# Editing a minibinder against a NifU N-terminal domain protein

The target is a NIF system FeS cluster assembly NifU N-terminal domain-containing protein from unclassified Chloroflexota, possibly just one domain of it: MPGETVRDDLEMEYVLELAAAFDKQMRGHVVQNPDITFEDSNPLCGDKFKVSLKLNEDGEIEDVGFTGRGCAISRASAMVLIDEIQGHSYKDVDEVTRDMLIDELGIEINSAVRLKCAGLALRTVKTGLQKSGYKVTNAEEEDWAETD

The starting design is a 93-residue helical minibinder: RRRRRRRRARRRRRRARRFSRARAKRAERFVAVQDRVAARRGPHPALLAEFDRRAEEIVEAVEENPDGYPAGRWRSELIDLFEEIMRLQAALQ

Computed backbone of the complex, before any changes:
């Protein structure tokens, strides 16, 4: 079994590790009195997230919760996103892109379905913020519009 | 145009710095994955100990200077180390 096989195992196992961390952290987690609640879905694979965010007076994300169902890529991407935004200004979400999340997952994604999976959590948070009146610049909106 | 290029360069530096917040934590998770993969492939205990020792040095380097270890760098270093250890293990068996 050449090194390619080992690399494939590592890539798959890391995504599964992040997805499991997401599941463990989100299981039974309820955001109290959320400032943002929004649900989004990927109809190609049936993934659906509902995000809840609690902000403090300074606009920092005090708490983040996700419920719903997602594939391993969606859940792993959500875990990376949570780690980068919790405890920081909601404006920092603006600096996060789908490509950055994919880079942190360390996998190559070459299908429209998997690209939507990788971006679902970010789109859910960004859209939830925007619809709740929080100004964020969505640098990845063009990518959302170009999905199959 | 020159002003927009400066703004884009500043944005990329901020992005790189932002993703450094949990970089050592992610590297540690990756090492734990490598340990589990090695265990399933029939590990040689001395080689696993050597992997763990050297992987810890990489994780500590990421922790000390996370901005110098973007995902592509820390991951490549850990993968290169793991592949070296797995090649040595195959040669012994």
């Amino acid at each position: 079994m050449p090194g390619e096989t080992v690399r494939d195992d590592l890539e798959m196992e890391y995504v599964l590790e992040l997805a499991a961390a997401f599941d463990k952290q989100m299981r039974g987690h309820v955001v109290q009195n959320p400032d943002i609640t929004f649900e989004d879905s990927n109809p190609l694979c049936g993934d659906k997230f509902k995000v809840s965010l609690k902000l403090n007076e300074d606009g920092e994300i005090e708490d983040v919760g996700f419920t719903g169902r997602g594939c391993a890529i969606s859940r792993a991407s959500a875990m990376v996103l949570i780690d980068e935004i919790q405890g920081h200004s909601y404006k920092d979400v603006d600096e996060v892109t789908r490509d950055m999340l994919i880079d942190e997952l360390g996998i190559e994604i070459n299908s429209a379905v998997r690209l939507k999976c990788a971006g679902l959590a970010l789109r859910t948070v960004k859209t939830g913020l925007q619809k709740s009146g929080y100004k964020v610049t969505n640098a990845e909106e063009e990518d959302w519009a170009e999905t199959d | 145009r020159r002003r927009r290029r400066r703004r884009r360069a500043r944005r990329r530096r901020r992005r790189a710095r932002r993703f450094s917040r949990a970089r050592a934590k992610r590297a540690e998770r990756f090492v734990a994955v490598q340990d589990r993969v090695a265990a399933r492939r029939g590990p040689h205990p001395a080689l696993l100990a050597e992997f763990d020792r050297r992987a810890e040095e990489i994780v500590e380097a990421v922790e000390e200077n996370p901005d110098g270890y973007p995902a592509g760098r820390w991951r490549s270093e850990l993968i290169d180390l793991f592949e070296e250890i797995m090649r040595l293990q195959a040669a012994l068996q």

The site is mostly helical and rich in acids, including the target's Asp9, Glu13, Glu17, Asp83, Glu84 and Glu104. Among them lie its less polar Val6, Leu10, Tyr14, Val80 and Met100. The binder approaches with its first, second and fourth helices and a short loop.

All structures and outcomes here come from computation rather than measurement. Edits always refer to the binder, and each design is compared with the working design, the best one up to that point.

## Design 1: W74M

Trp74, on the binder's fourth helix, only grazes the target's Tyr14. Can a flexible methionine stand in for it?

Result: The design underperforms badly in silico and is dropped. No reliable bound arrangement emerges. So light a contact hardly explains the loss, though the large ring may also support the binder's own fold.

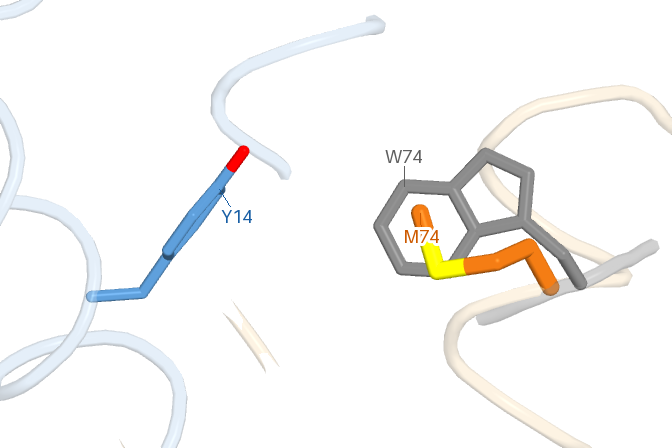
W74M beside the target's Tyr14, with the old side chain gray, the new one orange and target residues blue. The close-ups each come from a single predicted structure, whose polar contacts are dashed; a bond that most other predictions lack is treated as absent in the text.

## Design 2: A22K + V33N

The binder's loop residue Ala22 rests against the target's Asp83, while Val33 on the second helix sits among the target's Leu10, Glu13, Tyr14 and Glu17. What happens when both become polar?

Result: Computed binding falls sharply, and the pair is discarded. The binder cannot be placed with confidence. Asparagine may suit this partly nonpolar spot poorly, or lysine may crowd the loop.

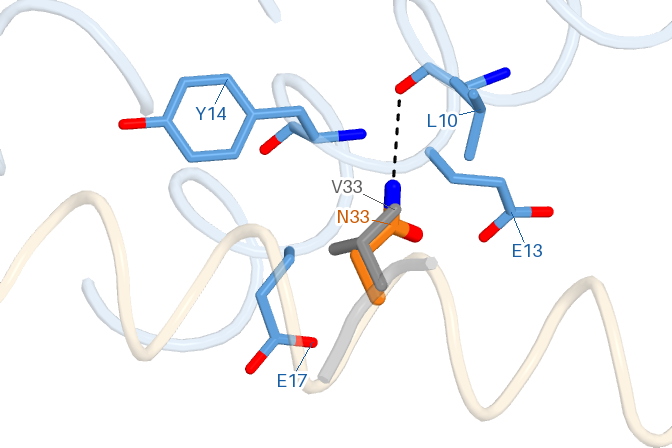
V33N with the target's Leu10, Glu13, Tyr14 and Glu17.

## Design 3: A32V

Ala32, on the binder's second helix, has no lasting contact with the target. Does a larger, branched side chain matter here?

Result: Predicted binding is improved, and A32V enters the working design. Val32 just brushes the target's Glu17. Elsewhere, binder Arg21 and Arg26 gain backbone hydrogen bonds with the target's Glu84 and Tyr14, and Arg36 pairs with its Glu13, while contacts to its Asp92 and Gly106 are lost. The benefit may come from a small reseating of the helix.

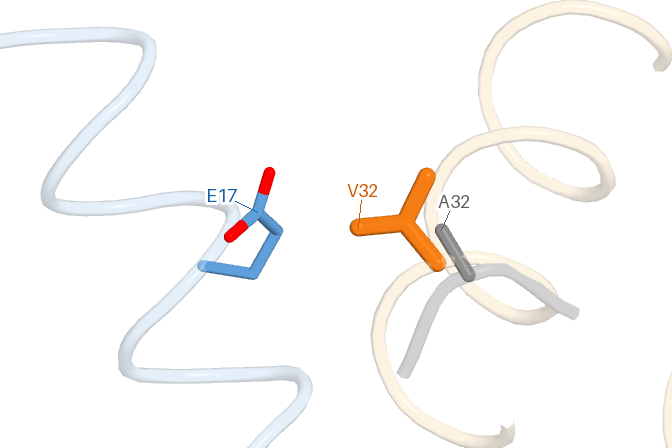
A32V beside the target's Glu17.

## Design 4: R29H + F30L

On the second helix, binder Arg29 forms a salt bridge with the target's Asp83, and Phe30 lies against its Leu10 and Tyr14. Will smaller side chains serve?

Result: The pair is computed to be strongly unfavorable and is not kept. The model finds no trustworthy docking. Histidine is short and usually uncharged, and leucine covers less surface than phenylalanine, so either could be responsible.

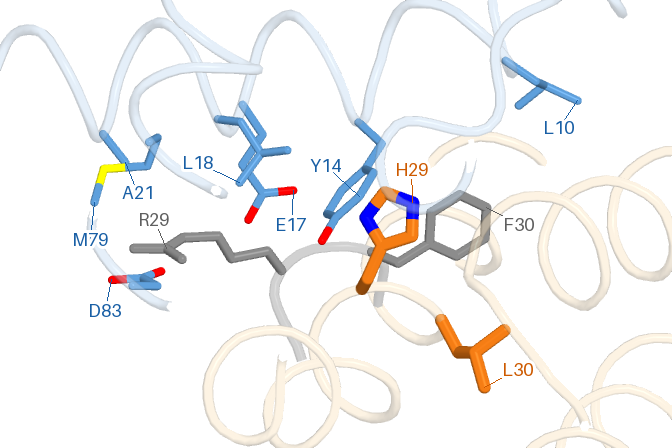
R29H + F30L with target residues including Leu10, Tyr14 and Asp83.

## Design 5: R15S + E83L

Binder Arg15, on the first helix, touches the target's Met100, and binder Glu83, on the fourth, forms a salt bridge with the target's Arg7. How does removing both charges play out?

Result: This design is predicted to bind more tightly, and both edits carry forward. Ser15 makes no regular contact, while Leu83 settles against the target's Val6. Burying nonpolar surface may be worth more than an exposed salt bridge, although neither edit is tested alone.

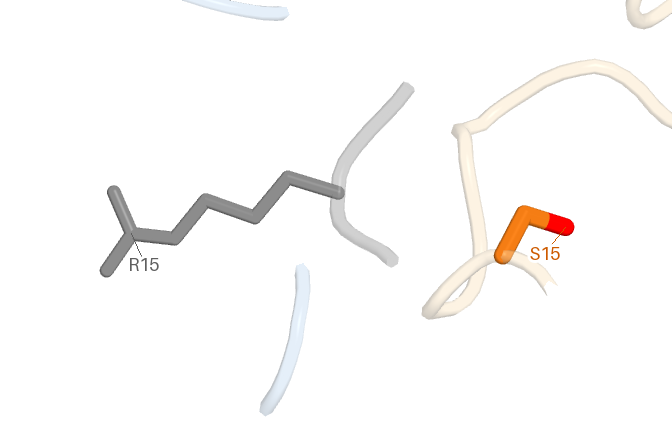
R15S with the old binder laid onto the new pose and no target residue near enough to draw.

## Design 6: R18L + R26H + E56G

Binder Arg26, on the second helix, pairs with the target's Glu84 and Glu104, touches its Val80 and has a backbone hydrogen bond with its Tyr14. Arg18 on the first helix and Glu56 on the third have no consistent partners. What does replacing all three do?

Result: Predicted binding is essentially unchanged, so the working design stays. His26 hydrogen-bonds to the target's Glu104, Leu18 meets its His88, and Gly56 remains out of contact. Binder Arg14 gains a salt bridge to the target's Glu95, while Arg21 loses its links to the target's Glu84 and Asp92. Gains and losses may cancel.

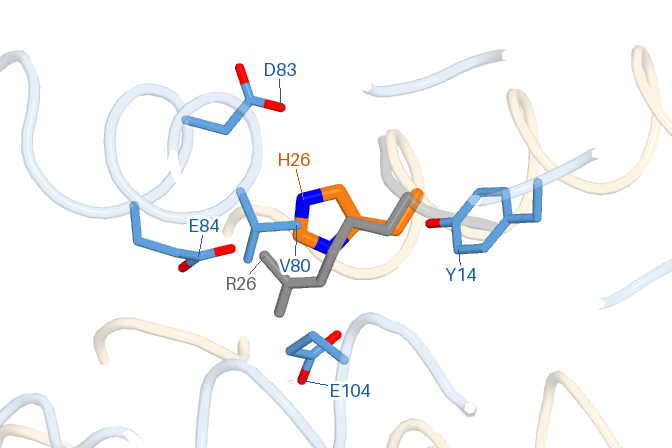
R26H with the target's Tyr14, Val80, Asp83, Glu84 and Glu104.

## Design 7: R12L + R17A

Neither Arg12 nor Arg17, both on the binder's first helix, holds a contact with the target. Do they affect the prediction?

Result: Computed binding goes down steeply, and the design is set aside. Leu12 skims the target's Thr97 and Met100, and Ala17 has no partner. Binder Arg14 and Ser15 even gain contacts, so the interface does not explain the drop.

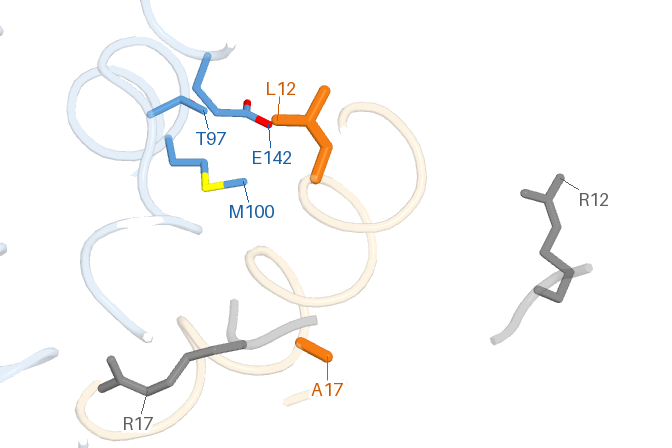
R12L + R17A near the target's Thr97, Met100 and Glu142, with the old binder laid onto the new pose.

## Design 8: R12L + E63R + M86L

Binder Arg12, Glu63 and Met86, on the first, third and fourth helices, all lack a persistent target contact. How does R12L fare in this company?

Result: The trio outperforms the working design in silico and replaces it. Leu86 reaches the target's Val6, while Leu12 and Arg63 stay clear of the interface. Added nonpolar contact may help, as may extra positive charge near an acidic target, but no single edit can be credited. R12L is evidently tolerable in this combination.

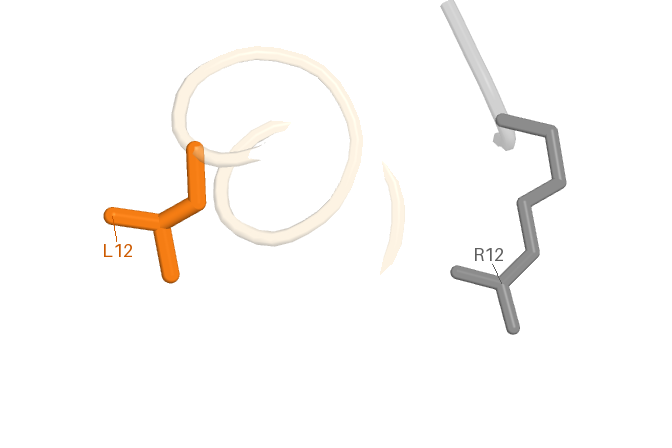
R12L with the old binder laid onto the new pose and no target residue within drawing range.

## Design 9: R26H

Binder Arg26 still bridges the target's Glu84 and Glu104 and contacts its Val80 and Tyr14. What does histidine do there on its own?

Result: The design is predicted to bind far more weakly and is rejected. His26 makes only a hydrogen bond to the target's Asp83, and new contacts from binder Arg11 and Arg29 do not compensate. Histidine probably lacks the reach and charge to hold both glutamates. In Design 6, the companion edits or the different background may have masked this cost.

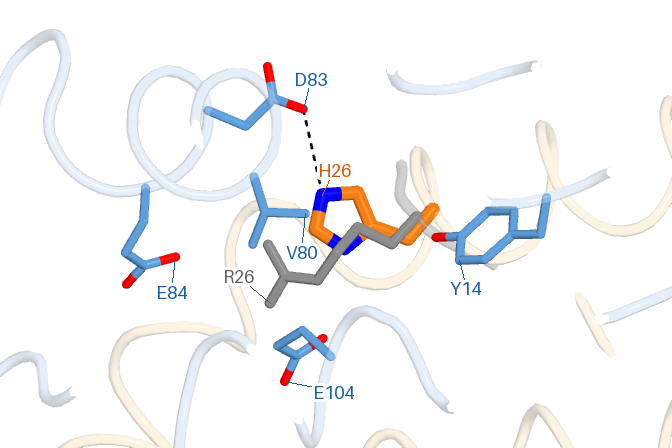
R26H amid the target's Tyr14, Val80, Asp83, Glu84 and Glu104.

## Design 10: R11F + R13E

Arg11 and Arg13, on the binder's first helix, have no regular target partners. What do an aromatic ring and an acid bring?

Result: Computed binding holds about level, and neither edit is adopted. Phe11 lies against the target's Thr97 and Met100, while Glu13 on the binder stays free. Binder Ser15 and Ala71 also pick up contacts. These may be too peripheral to matter, or the lost positive charge may offset them.

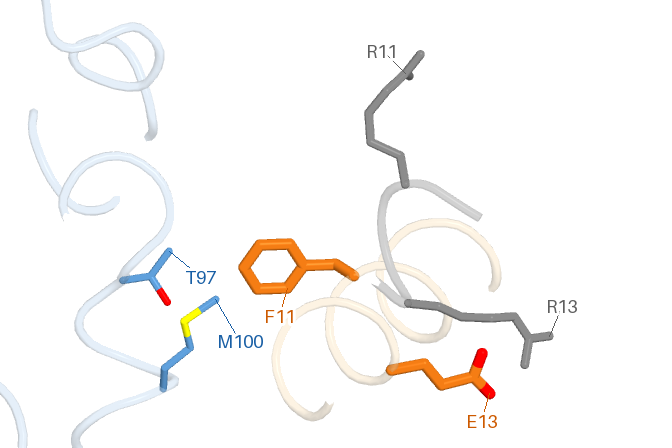
R11F + R13E near the target's Thr97 and Met100, with the old binder laid onto the new pose.

## Design 11: R11F

Binder Arg11 remains without a partner on the target. What does phenylalanine do when Arg13 is left in place?

Result: Predicted binding is again about the same, and the working design stands. This time Phe11 makes no lasting contact, though binder Ala71 again meets the target's Asp103. The ring seems to have no firm seat here.

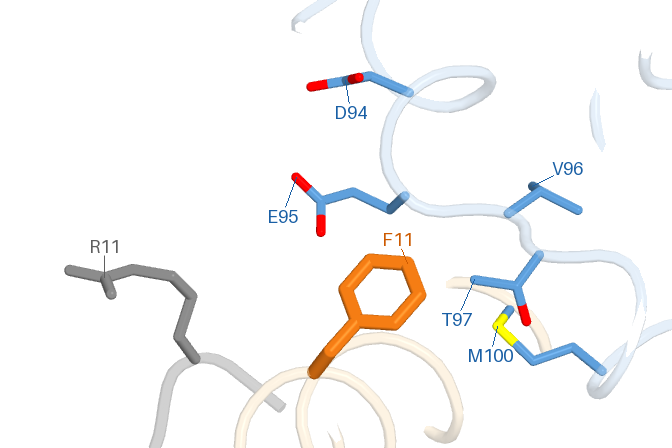
R11F near the target's Asp94, Glu95, Val96, Thr97 and Met100.

## Design 12: R21Q + R40E + L86A

The binder's loop residue Arg21 contacts the target's Glu84 and His88 and pairs with its Asp92. Binder Arg40, on the second helix, pairs with the target's Glu13, and Leu86 touches its Val6. How does the interface respond to changing all three?

Result: Predicted binding is greatly reduced, and the edits are abandoned. Gln21 holds only the target's His88, Glu40 and Ala86 lose their partners, and binder Arg26 and Val33 let go of the target's Tyr14. Lost salt bridges, an acid facing acids and lost nonpolar contact could all contribute.

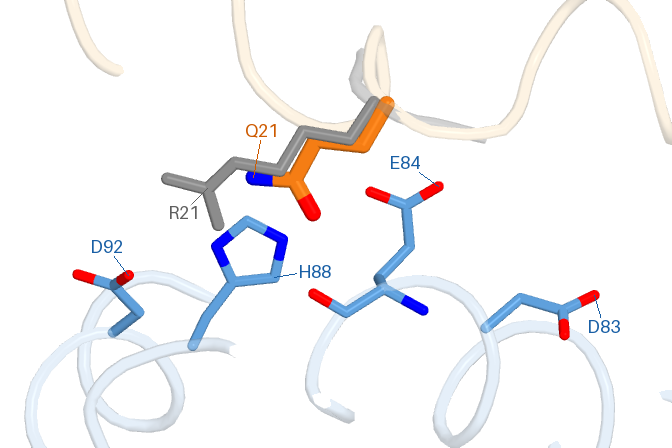
R21Q with the target's Asp83, Glu84, His88 and Asp92.

## Design 13: W74M

In the current working design, binder Trp74 sits firmly against the target's Tyr14. How does methionine fare in this setting?

Result: It underperforms in silico, less severely than in Design 1, and tryptophan stays. Met74 makes no dependable contact, and binder Arg26 loses its backbone hydrogen bond with the target's Tyr14. Both tests suggest that the broad ring helps organize this region.

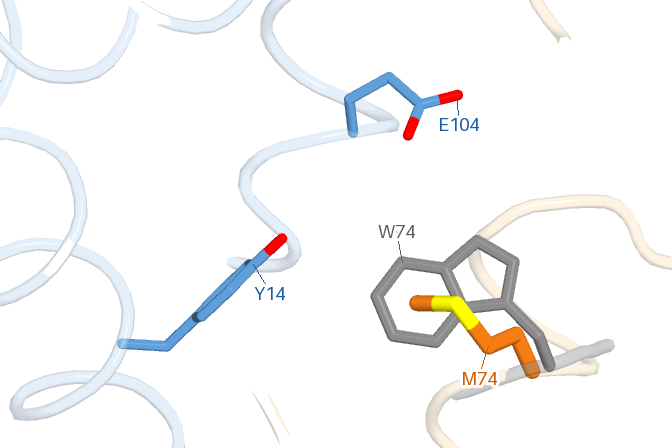
W74M with the target's Tyr14 and Glu104.

## Design 14: R26K + F82L

Binder Arg26 spans the target's Glu84 and Glu104, and Phe82, on the fourth helix, covers its Val6 and Leu10. Are conservative replacements interchangeable with them?

Result: The pair is computed to be unfavorable and is left behind. Lys26 keeps only the target's Glu104, and Leu82 only its Leu10. Binder Arg18 picks up the target's Glu84, but Phe19, Ala22 and Lys25 each shed a contact. Charge and hydrophobicity are preserved, so side-chain size and shape likely matter at one or both positions.

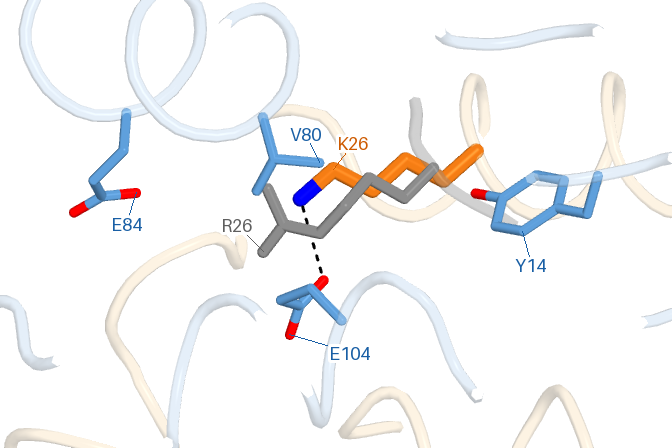
R26K with the target's Tyr14, Val80, Glu84 and Glu104.

## Design 15: R29D + F30L

Binder Arg29 now lightly touches the target's Tyr14, Glu17, Leu18, Ala21 and Asp83, while Phe30 still rests on its Leu10 and Tyr14. What follows from pairing an acid with the leucine?

Result: Computed binding drops heavily, and the working design is retained. No credible complex is predicted. Aspartate could repel the nearby target acids, but Design 4 fares similarly without it. Both designs remove Arg29 and Phe30, so those two losses cannot be separated.

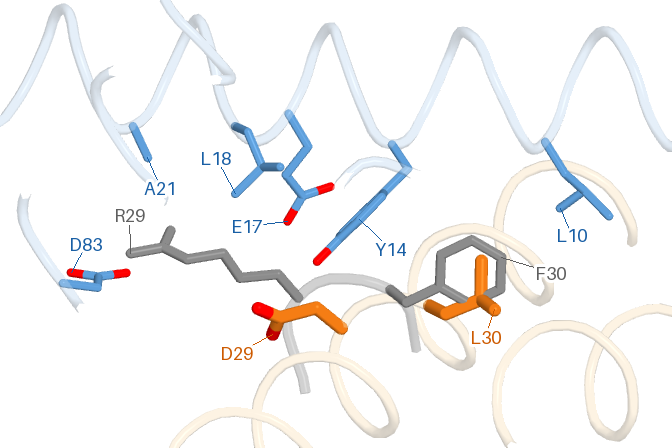
R29D + F30L with the target's Leu10, Tyr14, Glu17, Leu18, Ala21 and Asp83.

## Design 16: R18W + R36A

Binder Arg18 now forms a salt bridge with the target's Glu95, and Arg36, on the second helix, forms one with its Glu17. What comes of trading them for a large ring and a methyl group?

Result: This design is predicted to bind much more weakly and is not taken up. Trp18 spreads across the target's His88, Asp92, Val96 and Met100, while Ala36 touches nothing consistently. Binder Phe19, Arg26 and Arg75 each lose a contact. The bulky ring may disturb the fit, or the missing salt bridges may outweigh its new surface.

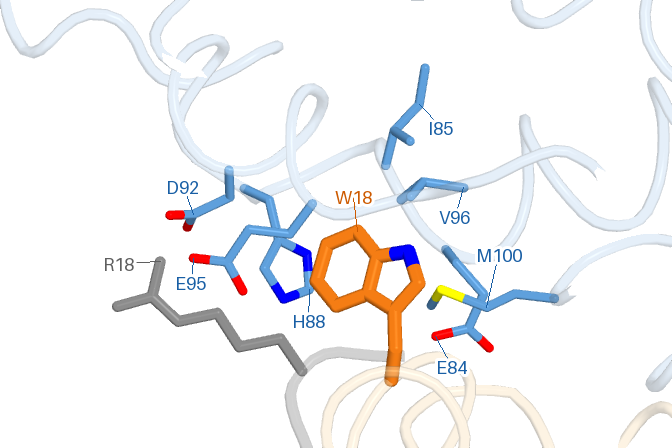
R18W with target residues including His88, Asp92, Glu95, Val96 and Met100.

## The final design

The best overall is Design 8, carrying R12L + R15S + A32V + E63R + E83L + M86L. It far outperforms the start in silico, and its interface is predicted with confidence.

Its sequence is: RRRRRRRRARRLRRSARRFSRARAKRAERFVVVQDRVAARRGPHPALLAEFDRRAEEIVEAVRENPDGYPAGRWRSELIDLFLEILRLQAALQ

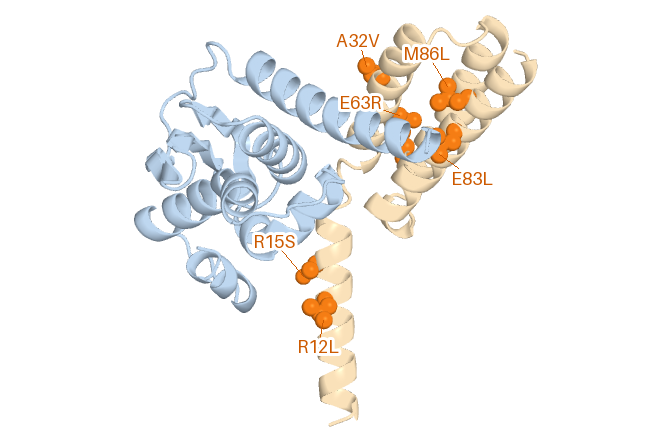
The whole final complex, with the target pale blue, the binder pale orange and the side chains that differ from the start as orange spheres.

## What this target wants from a binder

The predictions favor long, positive side chains facing the target's acids. The clearest case is binder Arg26, spanning the target's Glu84 and Glu104. Binder Arg21, Arg36 and Arg40 pair with the target's Asp92, Glu17 and Glu13, though they are edited only in combinations.

They also favor substantial nonpolar side chains between those charges. Binder Phe30, Val33 and Trp74 gather around the target's Tyr14, while Phe82, Leu83 and Leu86 cover its Val6. Valine is preferred over alanine at binder position 32. Binder Phe19 sits against the target's Val96, Met100 and Leu101, but its importance is untested.

The predictions argue against shrinking the interface aromatics or replacing the arginines that face the target's acids with short or acidic residues. Extra bulk on the first helix, at binder positions 11 and 18, shows no computed benefit even when it adds contacts.